A binder for this site on the DUF1330 domain-containing protein from Desulfobacterales has to reconcile two kinds of chemistry. Leucine, valine and aromatic side chains on a helix and the neighbouring strands offer a surface that can be shielded from water. Around them lie acids and lysines, which are costly to bury unless they find polar partners.

The target sequence is MAFIEPTGRQLKKLSEMKHEGPIVMVNLLKLKKGGGQESYAKYSDASLKIVQKIGGRVIYFGKYMMPVIGDGDWDGVLLVEYPSIEAFFEMVNSPEYKATVHHRSEALEDSRLWATRPIA

The starting design, an 80-residue helical minibinder, is SDEYKQVMAKIFIFLLSLDDKVDPAFYRFGRDLGMSPEQADRFMKAFKKAYKKHKARLEAMSPEEAYAYMQALKRRLFGQ

The two are predicted to dock like this:
Amino acid sequence: MAFIEPTGRQLKKLSEMKHEGPIVMVNLLKLKKGGGQESYAKYSDASLKIVQKIGGRVIYFGKYMMPVIGDGDWDGVLLVEYPSIEAFFEMVNSPEYKATVHHRSEALEDSRLWATRPIA
Amino acid sequence: SDEYKQVMAKIFIFLLSLDDKVDPAFYRFGRDLGMSPEQADRFMKAFKKAYKKHKARLEAMSPEEAYAYMQALKRRLFGQ
Repeated sequence: MAFIEPTGRQLKKLSEMKHEGPIVMVNLLKLKKGGGQESYAKYSDASLKIVQKIGGRVIYFGKYMMPVIGDGDWDGVLLVEYPSIEAFFEMVNSPEYKATVHHRSEALEDSRLWATRPIA
Repeated sequence: SDEYKQVMAKIFIFLLSLDDKVDPAFYRFGRDLGMSPEQADRFMKAFKKAYKKHKARLEAMSPEEAYAYMQALKRRLFGQ
């Protein structure tokens, strides 16, 4: 089963969380063969500009190697820090983001997106 | 304001490491760096050639180093 786009229910739940301060979005990415890389580059070029504008930053980008414990089959792992939950929603609700997000959906065979809060 | 371009430089190296072609995306990145259509095509081909020769070196670069490498390649090719 592939998971590409967030559900409205999950976005609503995140928006209602009583968390103040930065969050880190953990992205696990599996790109479609044959065209996923082009689409992902289009998305990244547009979305990274928006991320920077709202005060976010990429704090880690790694090429997936293997599961040392458990299973998994990914291409990359991307951690993006946002200054707040509200900043994340400012991005996803922006006209600029909405114009580009279809490139992300076109690029990915599978994904995970986990909201986390930094402890260390 | 060049931080996102630094990350994009690493994203392109990552995409090249997956053994798929990213020619339209490289062309666009070259245009975003101010290159003409002809310059972007030449830059794309030169960088892909450099990547094939120096995979480990380019993959080990920080975002800042990768972007600086791309800017240096642009200068070598076009005198800018």

The binder's first helix supplies most of the starting interface. Its Y4 and V7 meet the target around L48, its M8, I11, F12 and L15 follow the target helix back towards Q37, and its F14 rests on the strand residues F61, K63, D75 and G76. A loop then leads into the binder's second helix, which faces the target's E38, K42, D45 and K49. Each trial makes one or more swaps in the parent, the best design up to that point. All structures are computed, and the effect of each swap is inferred from the predicted interface rather than measured.

For the P24E variant, the predicted affinity improves. Binder P24, near the start of the second helix, rests against the target's E38. The glutamate instead forms a backbone hydrogen bond with E38, as do its neighbours D23 and A25, while binder D19 settles against target Q37. Proline has no amide hydrogen to donate, so replacing it plausibly lets the first turn of the helix offer its free NH groups to the target's carboxylate. That gain appears to outweigh placing two acids close together, and P24E is carried forward.

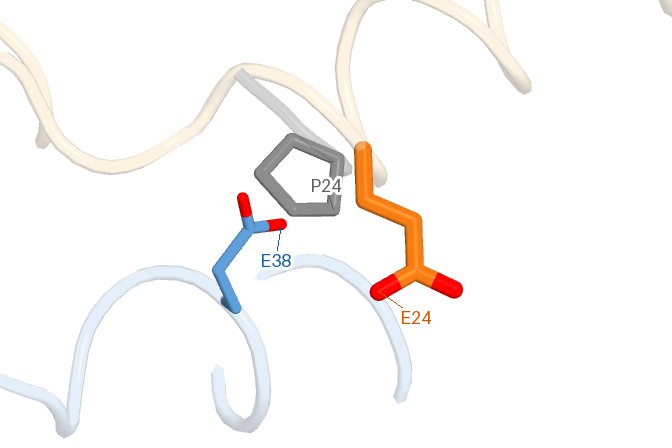
P24E beside target E38, with the old side chain in gray, the new one in orange and the target's residues in blue. Dashes in these pictures mark polar contacts in a single prediction; some don't hold up in repeat predictions, and the text doesn't count them.

Modelling suggests that, upon K21D, the binder loses much of its affinity. K21 lies in the loop after the first helix and only grazes the target's G34, Q37 and E38. The aspartate brings a negative charge close to E38. Since the binder already carries D19, D20, D23 and E24 here, the swap may remove a useful counterweight in a strongly acidic stretch. The parent keeps its lysine.

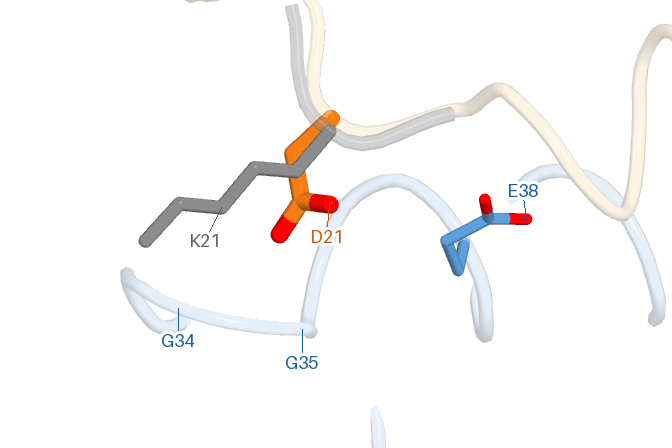
K21D with target residues G34, G35 and E38.

With D19G, the predicted complex stays about as stable as before. The loop aspartate lies against the target's Q37, which glycine scarcely reaches. Binder D20 now hydrogen-bonds to the backbone of target G34 and G35 and makes a backbone hydrogen bond with Q37, while binder L15 loses touch with target Y40. A more flexible loop seems to trade one set of contacts for another, and the swap is not kept.

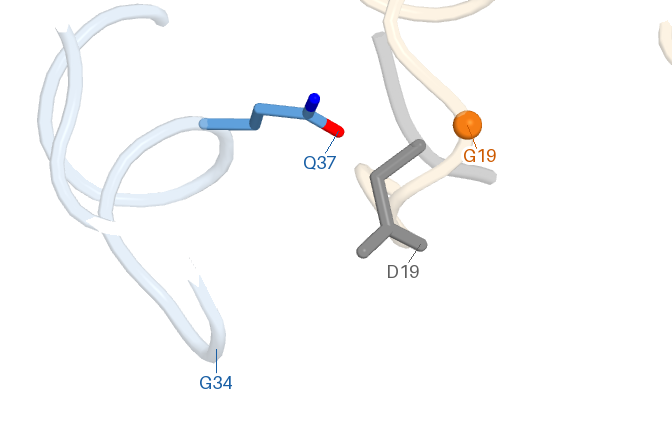
D19G with target residues G34 and Q37.

Carrying V22I, the design is expected to bind much as the parent does. Both valine and isoleucine at this loop position lean on the target's Q37. They share a branched, nonpolar shape, and the extra carbon finds no new partner. Valine stays.

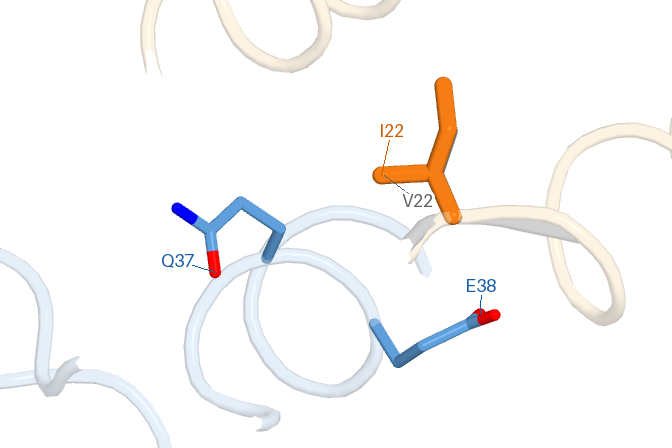
V22I with target residues Q37 and E38.

The V7M trial gives no change from the parent in predicted binding. In the binder's first helix, methionine covers the target's L48 and V58 just as valine does, and farther away binder K21 comes to rest on target G34. This hydrophobic patch appears to accept a longer, more flexible side chain without rewarding it, so V7 is retained.

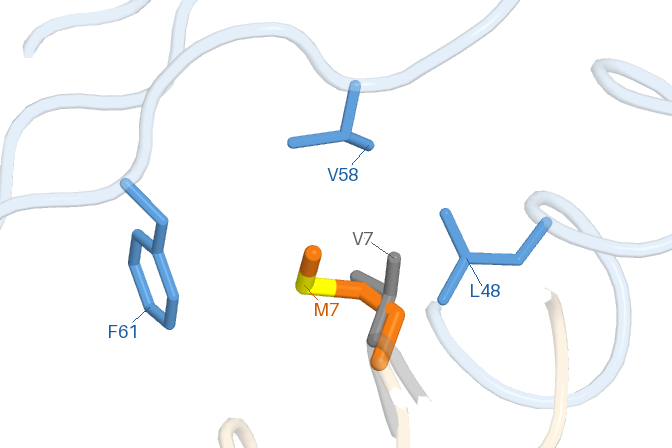
V7M with target residues L48, V58 and F61.

The computed effect of L15A on binding is unfavorable. Leucine reaches from the binder's first helix to the target's Q37, Y40 and A41, whereas alanine keeps only Q37. New contacts appear elsewhere, joining binder I11 to target A41, F14 to L31 and E24 to K42. These apparently cannot replace the nonpolar bulk that leucine sets against the target helix, and the swap is discarded.

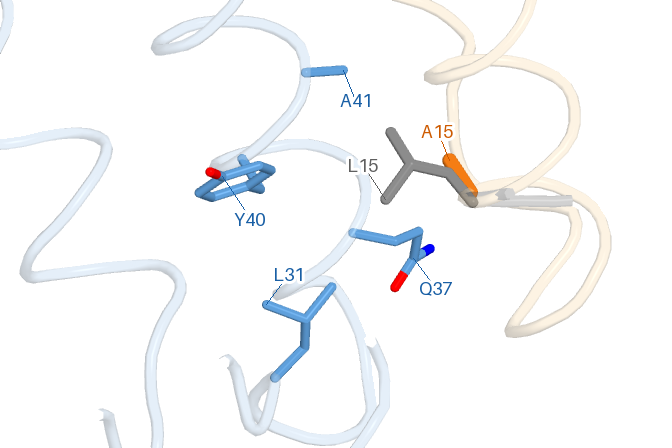
L15A with target residues L31, Q37, Y40 and A41.

For the M8R variant, the modelled affinity rises. Methionine in the first helix spreads over the target's S44, D45 and L48, while arginine concentrates on D45 and forms a salt bridge with it. Binder R28 also pairs with D45, binder D32 is no longer close to that acid, and E24 settles against target E38. Some packing is lost, including that of binder S17 on target K63 and D19 on Q37. The likely lesson is that a carboxylate beside a hydrophobic patch is better met with a positive charge than with a nonpolar chain. M8R joins P24E in the parent.

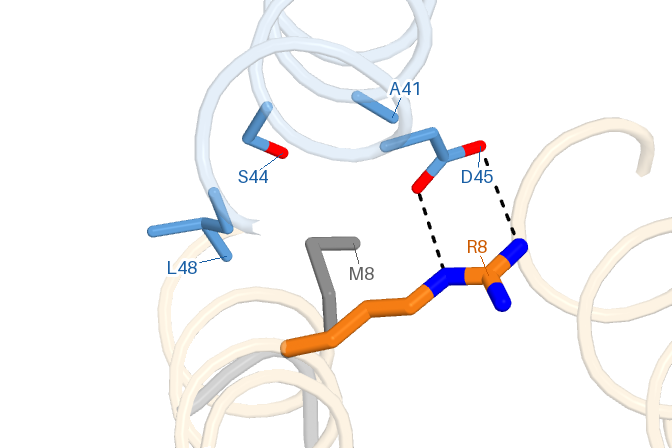
M8R with target residues A41, S44, D45 and L48.

When K21D is made in this new parent, modelling points to a large loss of affinity. The lysine only brushes the target's Q37 and E38, and the aspartate only E38. At the far end of the first helix, binder S1 loses its backbone hydrogen bond to target Q52. Such small changes in contact do not explain the size of the drop, although a longer-range effect of reversing the charge is possible. The swap is rejected.

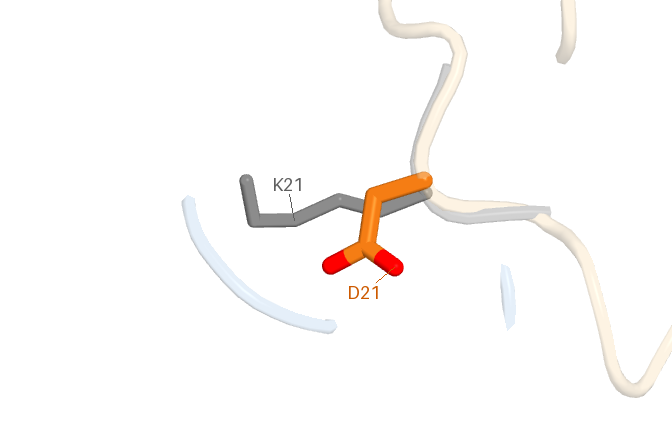
K21D, with no target residue close enough to be drawn.

Owing to R8M/K21G/R28N, the predicted complex weakens. Methionine at binder position 8 returns to the target's S44, D45 and L48, and asparagine at 28 makes no lasting contact, so neither arginine is left to pair with D45. Binder D32 again lies near that acid. Glycine at 21 skims target Q37 and E38 much as lysine does. Binder I11 and L15 also lose target Y40, and E24 exchanges its packing on E38 for a salt bridge with K42. Leaving D45 without a partner is a reasonable explanation, but the three swaps cannot be separated, and the set is dropped.

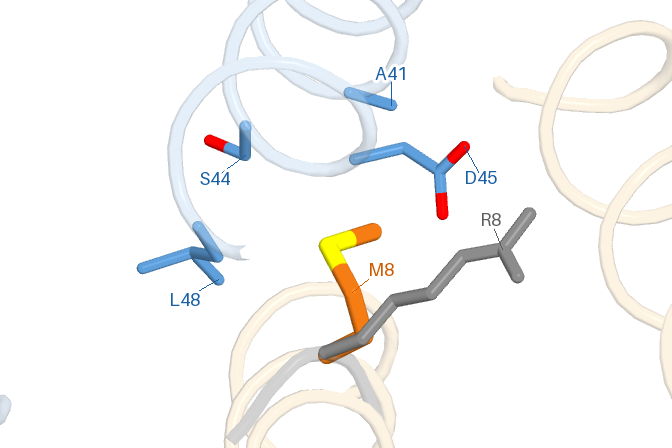
R8M with target residues A41, S44, D45 and L48.

Carrying E24H, the design is probably a weaker binder than the parent. Histidine keeps the backbone hydrogen bond to the target's E38 and removes the like-charge pairing, but it does not lie against E38 as glutamate does, and binder S1 loses its bond to target Q52. An available backbone NH is therefore unlikely to be the whole benefit of E24. Glutamate may also suit the positive end of the helix dipole and the nearby target K42, and it remains in place.

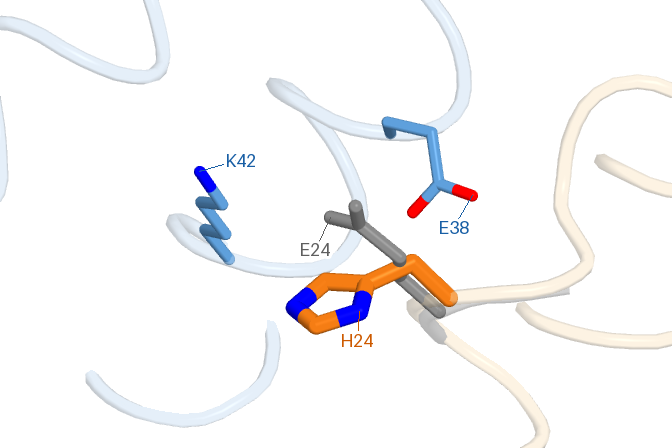
E24H with target residues E38 and K42.

The I11Q trial gives a large regression in predicted binding. Isoleucine sits in the middle of the binder's first helix, touching the target's Y40, S44, L48 and F61. Glutamine keeps Y40 and F61 and hydrogen-bonds to S44, but gives up L48. Binder L15 also loses Y40, while E24 shifts from packing on target E38 to a salt bridge with K42. The new hydrogen bond probably cannot pay for taking an amide out of water and placing it among largely nonpolar side chains. The parent keeps I11.

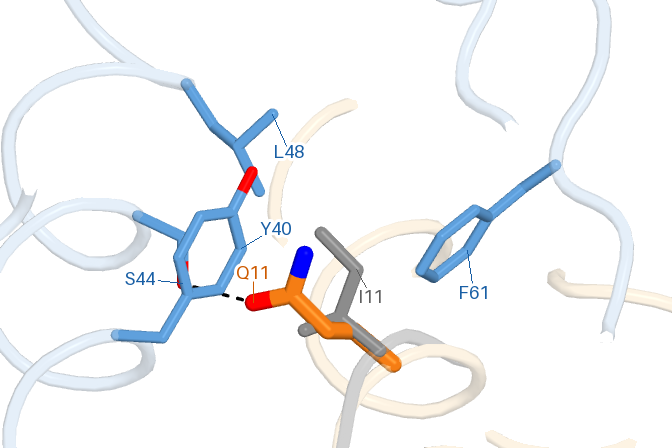
I11Q with target residues Y40, S44, L48 and F61.

For E3D/R28N/K55R, the computed effect on binding is favorable. Binder E3 makes a backbone hydrogen bond with the target's Q52, which D3 only just reaches. N28 gives up the arginine's salt bridge to target D45, and position 55, in the fourth helix, has no stable target contact with either side chain. Binder E24 gains a salt bridge to target K42 in place of its packing on E38. The contacts do not clearly explain the gain, and no single swap can be credited. The result does suggest that R28 is dispensable while R8 is present to meet D45. All three swaps pass into the parent.

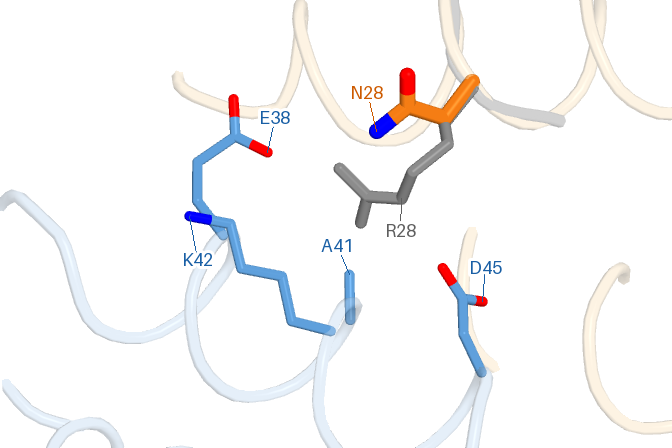
R28N with target residues E38, A41, K42 and D45.

For the D19G variant of this parent, the predicted affinity declines. The aspartate now makes only marginal contact with the target's Q37, whereas glycine forms a backbone hydrogen bond with it. Binder L15 does likewise, and R8 and F12 come to lie against target D45. These added contacts do not account for a loss. Since the same swap was neutral earlier, any cost of a looser loop seems to depend on the surrounding sequence. D19 stays.

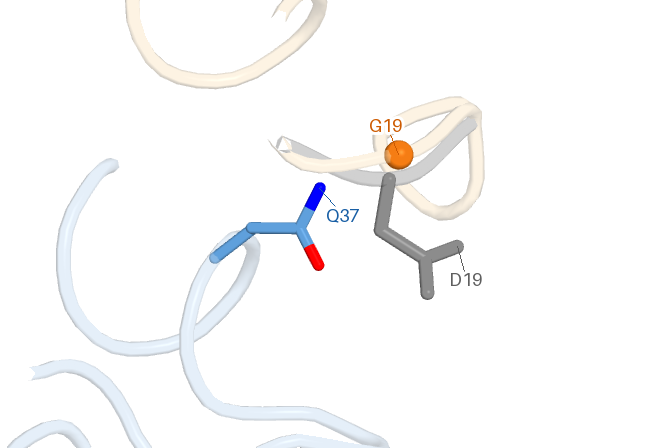
D19G with target residue Q37.

Modelling suggests that, upon K21D/R31L/E59D, the binder loses a great deal of affinity. In this parent K21 rests on the target's G34, and aspartate exchanges that contact for a glancing one with E38. Position 31 has no consistent target contact as arginine or leucine, and D59 loses the faint contact of E59 with target K63. Binder R8 and D20 gain packing on target D45 and Q37, but S1 loses Q52, I11 loses L48 and L15 loses Y40. Its earlier behaviour makes K21D the likeliest cause, though the other swaps may contribute. None is kept.

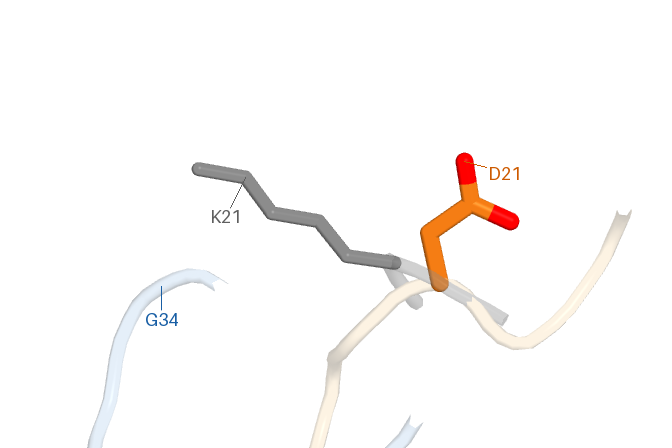
K21D with target residue G34.

With K21D alone, the predicted complex weakens sharply. Position 21 again leaves the target's G34 and only grazes E38, and a new contact between binder L18 and target Q37 does not compensate. This swap is thus sufficient for a large loss without R31L or E59D. Since it is also costly in parents where lysine hardly touches the target, charge or loop conformation is a likelier cause than lost packing. K21 is retained.

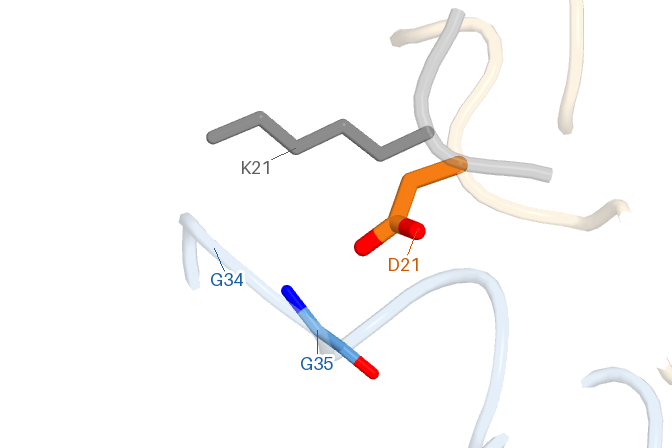
K21D with target residues G34 and G35.

Carrying S17F/L18H/E24F, the design is probably a far weaker binder than the parent. In the parent, S17 hydrogen-bonds to the target's K63, L18 lies against D75, and E24 engages E38 and K42. The variant cannot be placed on the target with confidence, so its contacts are unknown. Phenylalanine can supply neither serine's hydroxyl nor glutamate's charge, and three new rings may crowd these polar margins, but the loss cannot be assigned to any one swap. The parent stands.

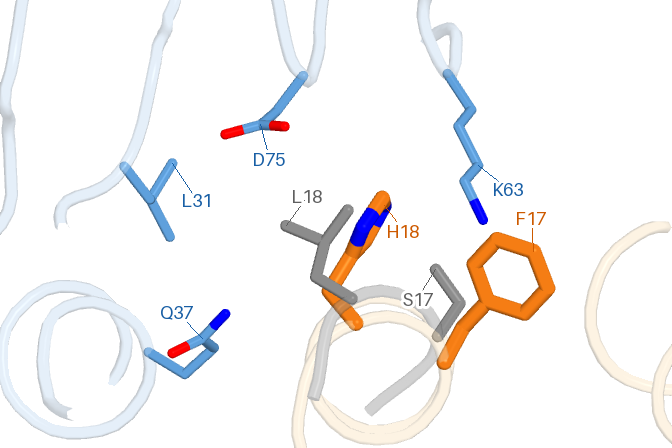
L18H and S17F, with the variant laid onto the parent's pose and target residues L31, Q37, K63 and D75 drawn.

The best design overall is E3D/M8R/P24E/R28N/K55R, which has a confidently modelled interface and is predicted to bind far better than the starting design.

Its sequence is SDDYKQVRAKIFIFLLSLDDKVDEAFYNFGRDLGMSPEQADRFMKAFKKAYKKHRARLEAMSPEEAYAYMQALKRRLFGQ

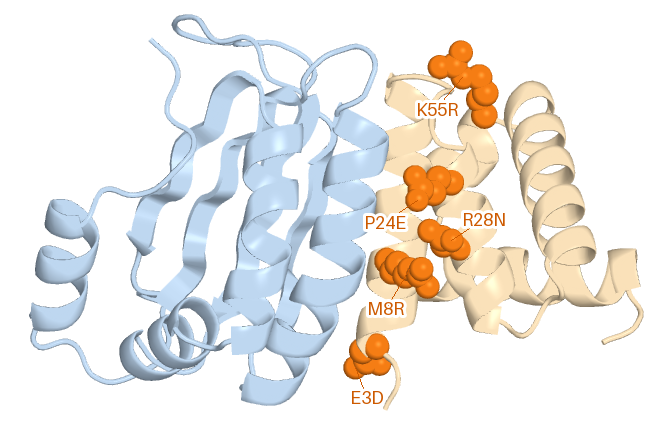
The final complex, with the target in pale blue, the binder in pale orange and the side chains that differ from the start as orange spheres.

The predictions favor a binder helix with a nonpolar face and carefully placed charges beside it. Position 11 needs a hydrophobic side chain such as isoleucine against the target's Y40, S44, L48 and F61, and position 15 needs the reach of leucine towards Y40 and A41. Binder Y4, F12 and F14 complete this face, although they are never varied, and slightly larger nonpolar residues at 7 or 22 bring no predicted gain.

At the margins, the models favor arginine at binder position 8 to pair with target D45. They prefer glutamate to proline or histidine at 24, where the opening turn of the second helix hydrogen-bonds to target E38 and the side chain can reach K42. Lysine is worth keeping at 21. The changes to avoid are aspartate at that position, a polar amide at 11, a small side chain at 15 and the combined introduction of aromatic rings at 17, 18 and 24, while glycine at 19 is predicted to be neutral at best.